# Nanobody design against a bacterial GIY-YIG domain-containing protein

Target sequence: MYYIYMLRCKDGSLYTGYTNDVAARLAKHQAGEAAKYTRAKLPVELVYQEEFESKSEAMKREAAIKKLSKREKEELVK

Starting nanobody, numbered sequentially along the chain: QVQLQESGGGLVQAGGSLRLSCAASGRTFGRLLMAWFRQTPGKEREFVAAILWSNDKTLYADSVKGRLTISRGNAKNTVSLQMNVLKPDDTAVYYCAAYYRSGRRVTSYWGQGTQVTVSS

Predicted starting complex, target first:
Amino acid sequence: MYYIYMLRCKDGSLYTGYTNDVAARLAKHQAGEAAKYTRAKLPVELVYQEEFESKSEAMKREAAIKKLSKREKEELVK
Amino acid sequence: QVQLQESGGGLVQAGGSLRLSCAASGRTFGRLLMAWFRQTPGKEREFVAAILWSNDKTLYADSVKGRLTISRGNAKNTVSLQMNVLKPDDTAVYYCAAYYRSGRRVTSYWGQGTQVTVSS
């Protein structure tokens, strides 16, 4: 299983990623060991998750979400 | 919709142990994970541990590995945090959180917190 997920950062911004293990990836973010963007903006909160059987479909979805405006991303997590 | 109640906090000497408990009431459908966070005055809330509801996989902050253990509690819809070899740096308000999926959205619910104080 593959997942796309979104994190609400301390400054109110949204971070999008993909993983095969959401729990492990979330812990890495909280420890400051996952991405520069989230490390500067801890704590983070999981607010969105979509499941895929295919890595390629998850990557396509992640790319599509990253092209959305801030308002459009906020509608997804609302 | 979901209410969380923490218990088990208190005062303990360094090197001692405490067991925190959190009971969730209300909705059970869509529960992804339950977690513990902690906060000291003037600092941001810090992740401590999480347990995935589907398979009981656990995760820990590096600062607590080997000393704190999250597990399902004996009672339905509860989680526990076993805290061993406590240090003054573990002094904080400990919050229980539960994360739920509704469609693609994830919502978190939080307890009011329980104080843990570790004296030297």

Nothing here has been assayed; all structures and effects on binding are model predictions.

## The target's strand and helix

Relative to the template (the best design so far, initially the starting nanobody), would R104K/S108N be expected to raise or lower binding?

Prediction: Neither; binding likely stays about the same. In the binder's CDR3, Lys104 keeps arginine's backbone hydrogen bond to target Gln49. It loses a salt bridge to target Glu50 but also escapes the like charge of target Arg61, which may compensate. Asn108 hydrogen-bonds to target Glu45, as serine does.

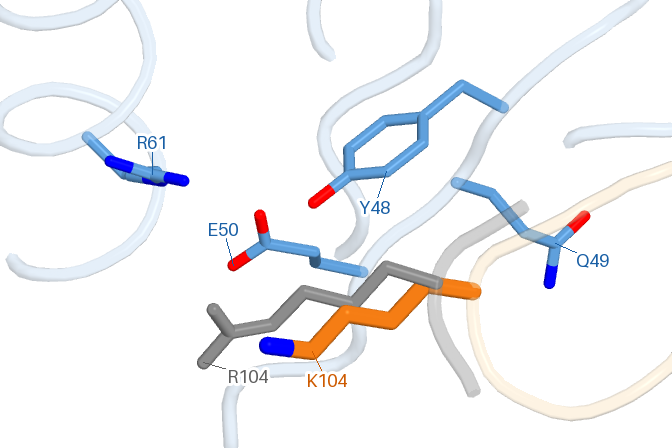
R104K beside target Tyr48, Gln49, Glu50 and Arg61, with the old side chain gray, the new one orange and target residues blue. Each close-up shows one of several predicted models, with close polar atoms joined by dashes; the description keeps to bonds found in a majority of the models.

What is the expected affinity change for L52F/L59F?

Prediction: None to speak of. Both CDR2 residues face the target's helix. Phe52 adds target Val22 to its contact with Ala23, while Phe59 keeps target Ala23 and Ala27 but loses Ala24. The larger rings seem merely to redistribute the packing.

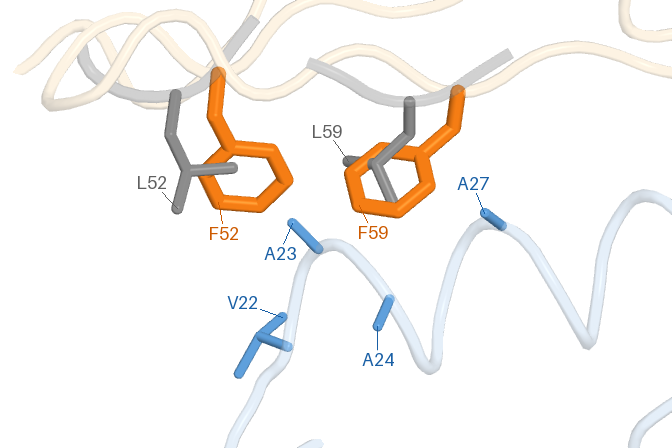
L52F/L59F with target Val22, Ala23, Ala24 and Ala27.

What would Y99S/V106L do to binding strength, if anything?

Prediction: Probably nothing. In CDR3, Ser99 gives up tyrosine's packing on target Leu46 and only grazes Leu26. Leu106 keeps valine's backbone bond to target Val47 and extends its packing along the strand to Gln49, perhaps offsetting that loss.

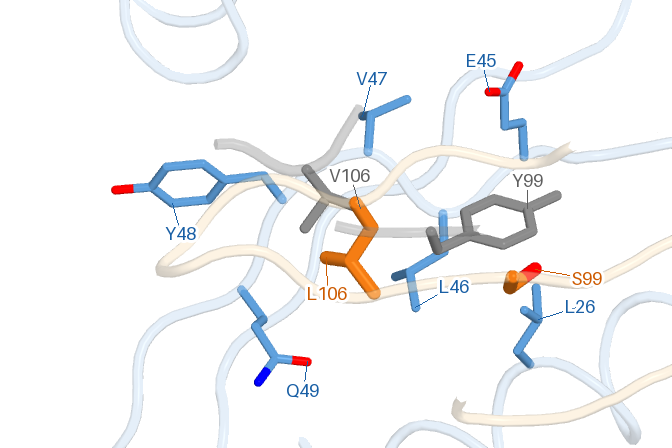
Y99S/V106L with target Leu26 and the strand from Glu45 to Gln49.

Would V106Q be expected to raise or lower binding?

Prediction: Lower it sharply, most likely. Binder Val106 rests on target Leu46, Val47 and Tyr48, whereas the glutamine design finds no reliable binding position. A polar amide probably suits this hydrophobic surface poorly.

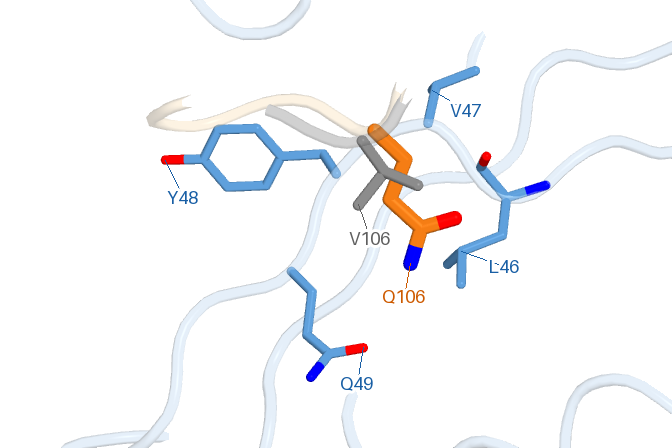
V106Q laid onto the template's pose, with target Leu46, Val47, Tyr48 and Gln49.

What affinity change is expected for K57R/L59Q?

Prediction: An increase, making this design the template. In CDR2, Arg57 loses lysine's salt bridge to target Asp21 and has no steady partner. Gln59 trades leucine's contacts with target Ala23 and Ala24 for Lys28 and Ala31, keeps Ala27, and hydrogen-bonds to Glu33. An amide plausibly suits this more polar end of the helix, though neither substitution is tested alone.

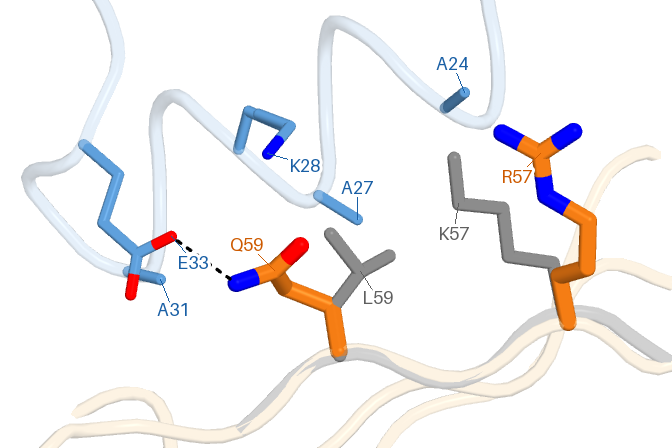
K57R/L59Q, the old binder laid onto the new pose, with target Ala24, Ala27, Lys28, Ala31 and Glu33.

## CDR3 along the target's strand

How would Y99I/V106W affect binding?

Prediction: Probably weaken it greatly. The template's Tyr99 lies against target Leu26, and its Val106 against target Leu46 and Val47. The new design cannot be placed with confidence. Tryptophan may be too bulky here, but Ile99 could share the blame.

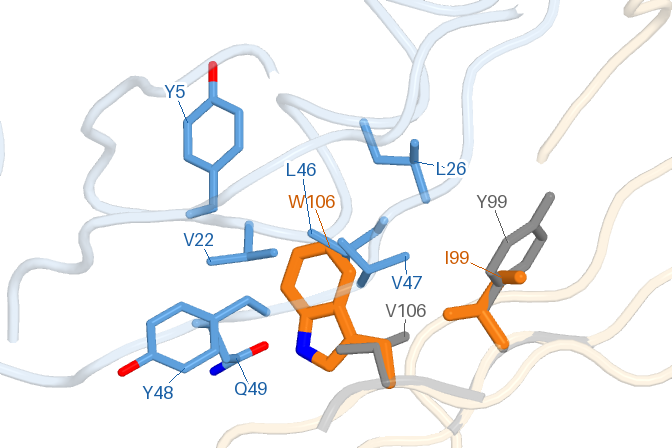
Y99I/V106W laid onto the template's pose, with target Tyr5, Val22, Leu26 and Leu46 through Gln49.

Would Y99L/R104D be expected to raise or lower binding?

Prediction: Lower it substantially, most likely, with no dependable pose emerging. Binder Arg104 forms a salt bridge with target Glu50, which aspartate would probably repel. Leu99 also removes the ring resting on target Leu26, so the cause is uncertain.

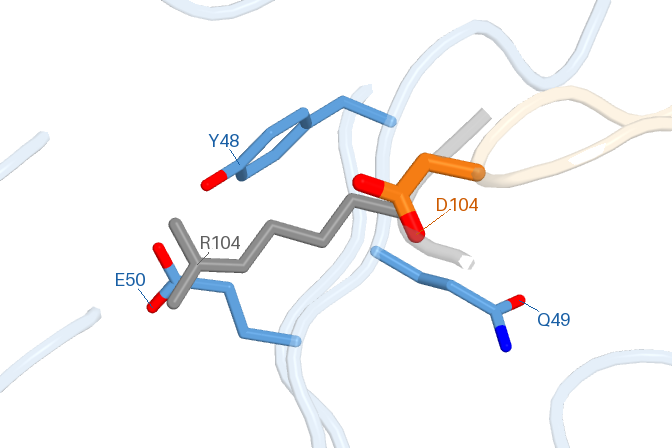
R104D with target Tyr48, Gln49 and Glu50.

What is the expected affinity change for R101D?

Prediction: A large increase, and this design becomes the template. Binder Arg101 only leans on target Gln49, whereas Asp101 hydrogen-bonds to it. The binder's backbone also gains bonds, from Gly103 to target Gln49 and from Val106 to target Leu46. The short acceptor side chain appears to seat CDR3 better, outweighing losses that include binder Arg104's salt bridge to target Glu50.

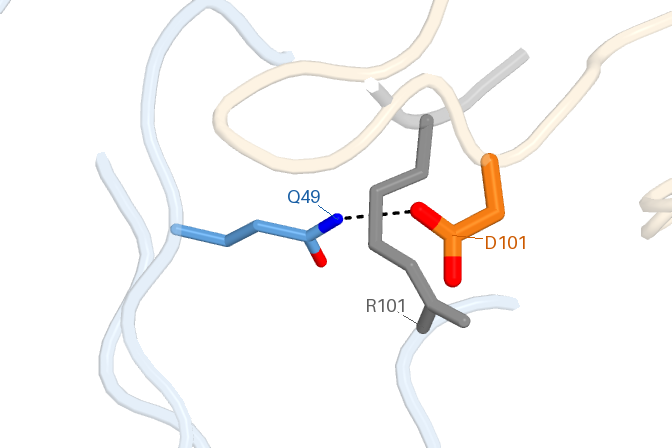
R101D beside target Gln49.

## CDR1 on the helix, CDR3 on the strand

What would L33I/V106T do to binding strength?

Prediction: Probably weaken it markedly. In CDR1, Ile33 keeps leucine's contact with target Ala23 and adds Leu26. Binder Thr106 stays on target Leu46 and gains a hydrogen bond to its backbone. Elsewhere, binder Phe37 leaves target Gln30, and binder Gln59 loses its bond to target Glu33. Those losses, or a hydroxyl in hydrophobic surroundings, may outweigh the gains.

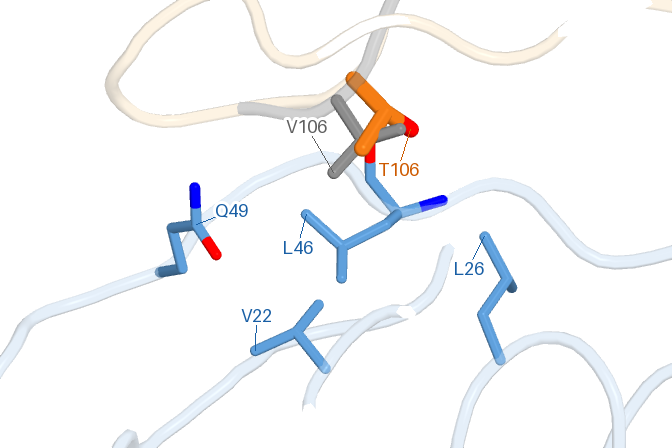
V106T with target Val22, Leu26, Leu46 and Gln49.

Would L33F be expected to raise or lower binding?

Prediction: Lower it considerably, most likely. Binder Phe33 retains leucine's packing on target Ala23 and also reaches Leu26, so the contacts do not explain the drop.

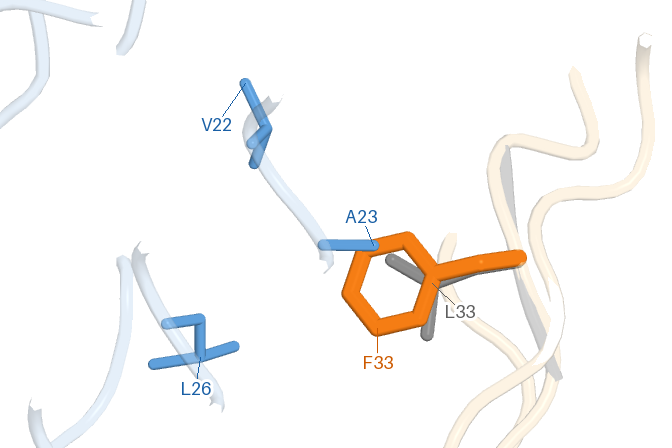
L33F, the old binder laid onto the new pose, with target Val22, Ala23 and Leu26.

What affinity change is expected for G103S/V106I?

Prediction: A large decrease. Binder Ser103 loses glycine's backbone bond to target Gln49. Ile106 still touches target Leu46 but loses valine's backbone bond to it. New contacts from binder Arg105 to target Val77 and Lys78 apparently cannot make up for this loosening along the strand.

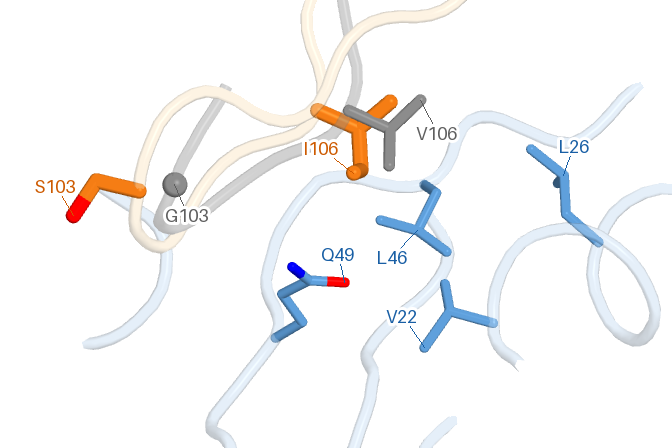
G103S/V106I with target Val22, Leu26, Leu46 and Gln49.

How would L33F/N55D affect binding?

Prediction: Probably strengthen it, so this design becomes the template. Binder Phe33 spreads beyond leucine's contact with target Ala23 to Leu26 and Ala27. Binder Leu32 reaches target Ala23, Val106 reaches target Leu26, and Arg57 forms a salt bridge with target Asp21.

Since L33F alone fares badly, N55D makes the difference in this pair. Yet neither asparagine nor aspartate at this CDR2 position steadily touches the target. The effect may be indirect, through loop shape or overall charge.

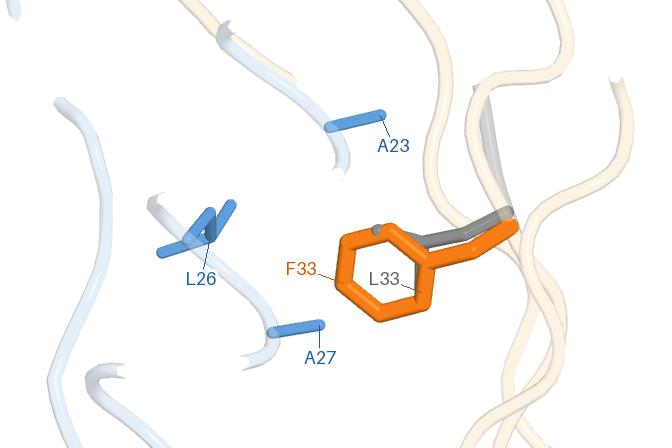
L33F with target Ala23, Leu26 and Ala27.

Would L32E/V106I be expected to raise or lower binding?

Prediction: Lower it steeply, most likely. Binder Glu32 touches target Ala23 as leucine does, and Ile106 keeps valine's contacts with target Leu26 and Leu46, so the contacts give no explanation. A charge against alanine may be costly, although V106I also appears in an earlier unfavorable pair.

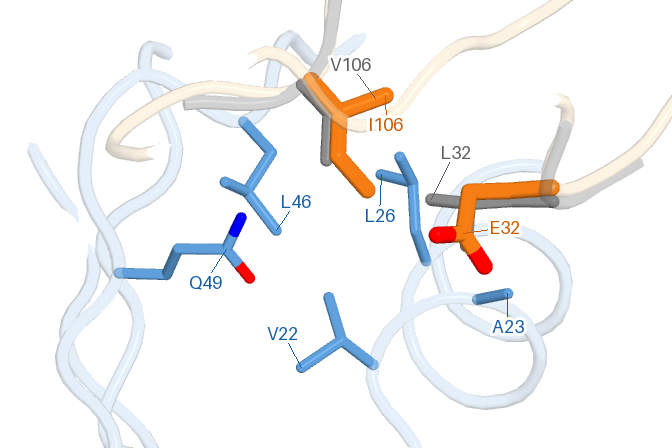
L32E/V106I with target Val22, Ala23, Leu26, Leu46 and Gln49.

What is the expected affinity change for F33W?

Prediction: A large decrease. Binder Phe33 fits against target Ala23, Leu26 and Ala27, while tryptophan leaves the binder without a convincing pose. Its larger ring probably exceeds the available space.

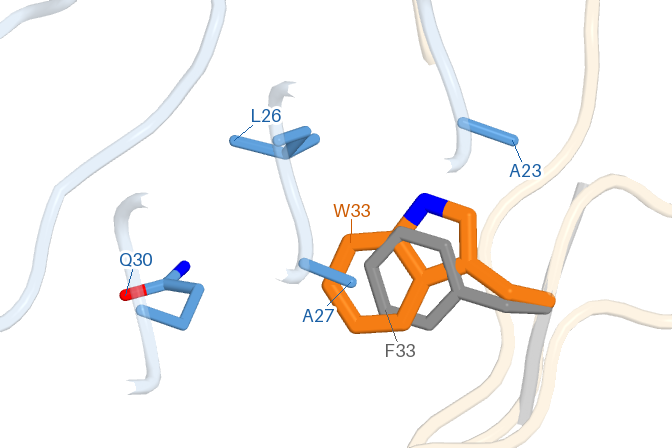
F33W laid onto the template's pose, with target Ala23, Leu26, Ala27 and Gln30.

What would F33L/R104G do to binding strength?

Prediction: Probably weaken it greatly. Binder Leu33 keeps target Ala23 and Leu26 but falls short of Ala27. Gly104 preserves the backbone bond to target Gln49 but loses arginine's packing and hydrogen bond with Tyr48, and neighboring Gly103 loses its own bond to that glutamine. Reduced helix packing and a floppier CDR3 could both contribute.

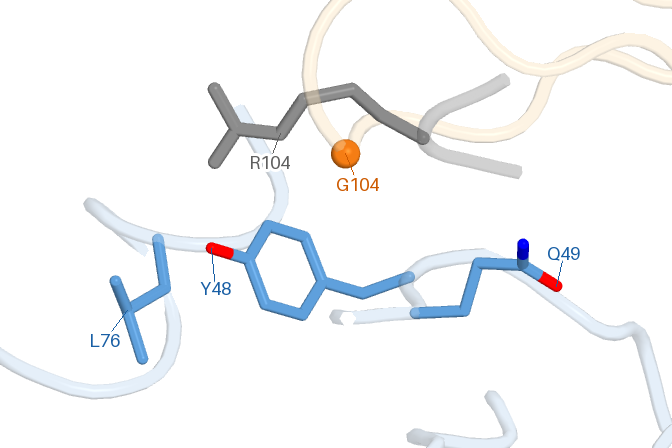
R104G with target Tyr48, Gln49 and Leu76.

## Around the target's Gln49 and Lys28

Would D101E/G103N be expected to raise or lower binding?

Prediction: Lower it, most likely. Binder Glu101 still hydrogen-bonds to target Gln49, but Asn103 loses glycine's backbone bond there, and binder Tyr99 leaves target Leu26. Serine at 103 loses the same bond, suggesting that the loop needs glycine's freedom, though both are tested only in pairs.

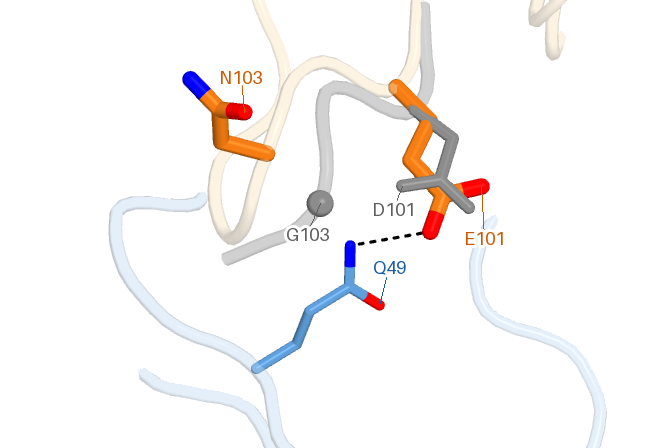
D101E/G103N beside target Gln49.

What affinity change is expected for Q59F/R104L?

Prediction: None to speak of. Binder Phe59 keeps glutamine's contacts with target Ala27 and Lys28 and exchanges Ala31 for Ala24. Leu104 loses arginine's hold on target Tyr48 but retains the backbone bond to Gln49. Arginine's side-chain contacts seem dispensable, unless Phe59 compensates.

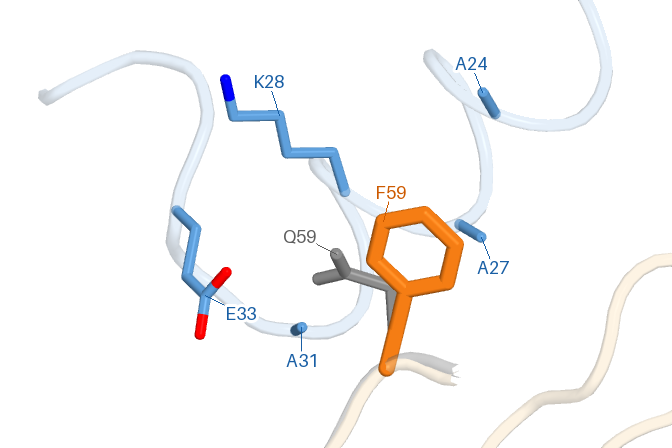
Q59F with target Ala24, Ala27, Lys28, Ala31 and Glu33.

What would Q59E do to binding, if anything?

Prediction: Probably nothing. Binder Glu59 stays on target Ala27 and Lys28, gaining a salt bridge with the lysine while losing glutamine's contact with Ala31. An exposed salt bridge often yields little, because both charges must shed water.

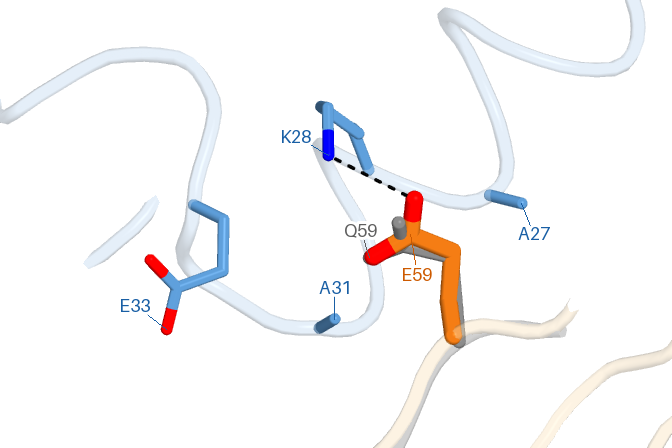
Q59E with target Ala27, Lys28, Ala31 and Glu33.

## The whole interface

The best design carries L33F/N55D/K57R/L59Q/R101D. Its interface is modelled with confidence, and it is predicted to bind far better than the starting nanobody.

Final sequence: QVQLQESGGGLVQAGGSLRLSCAASGRTFGRLFMAWFRQTPGKEREFVAAILWSDDRTQYADSVKGRLTISRGNAKNTVSLQMNVLKPDDTAVYYCAAYYDSGRRVTSYWGQGTQVTVSS

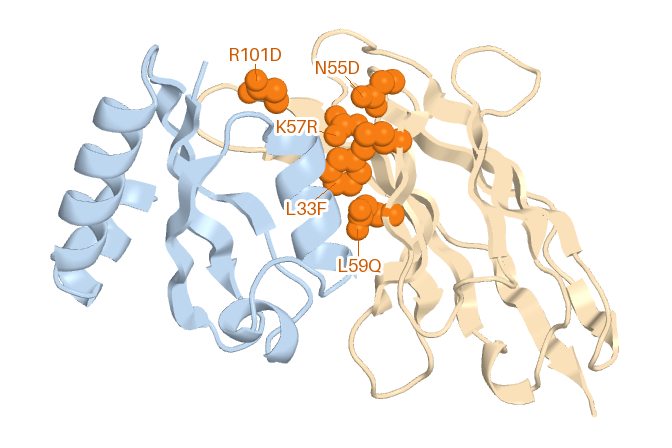
The final complex, with the target pale blue, the binder pale orange and side chains that differ from the start as orange spheres.

The predictions favor a binder that holds the target's helix and strand together. On the helix, they favor hydrophobic side chains around target Ala23, Leu26 and Ala27: binder Leu32, Leu52, Tyr99 and Phe33, the last only when accompanied by Asp55. Framework Phe37 and Phe47 cover target Gln30. Arg57 pairs with target Asp21, while binder position 59 accepts glutamine or glutamate and, in a paired design, phenylalanine.

On the strand, they favor a short hydrogen-bond acceptor, Asp101, facing target Gln49, with backbone bonds from binder Gly103 and Arg104 to that residue and from Val106 to target Leu46. Binder position 104 tolerates lysine or leucine in the pairs tried. Position 106 appears to need a modest hydrophobic side chain: valine, or possibly leucine.

The clearest binder substitutions to avoid are tryptophan at 33, phenylalanine there without Asp55, and glutamine at 106. Paired designs also argue, less firmly, against glutamate at 32, replacing Gly103, aspartate or glycine at 104, and tryptophan, threonine or isoleucine at 106.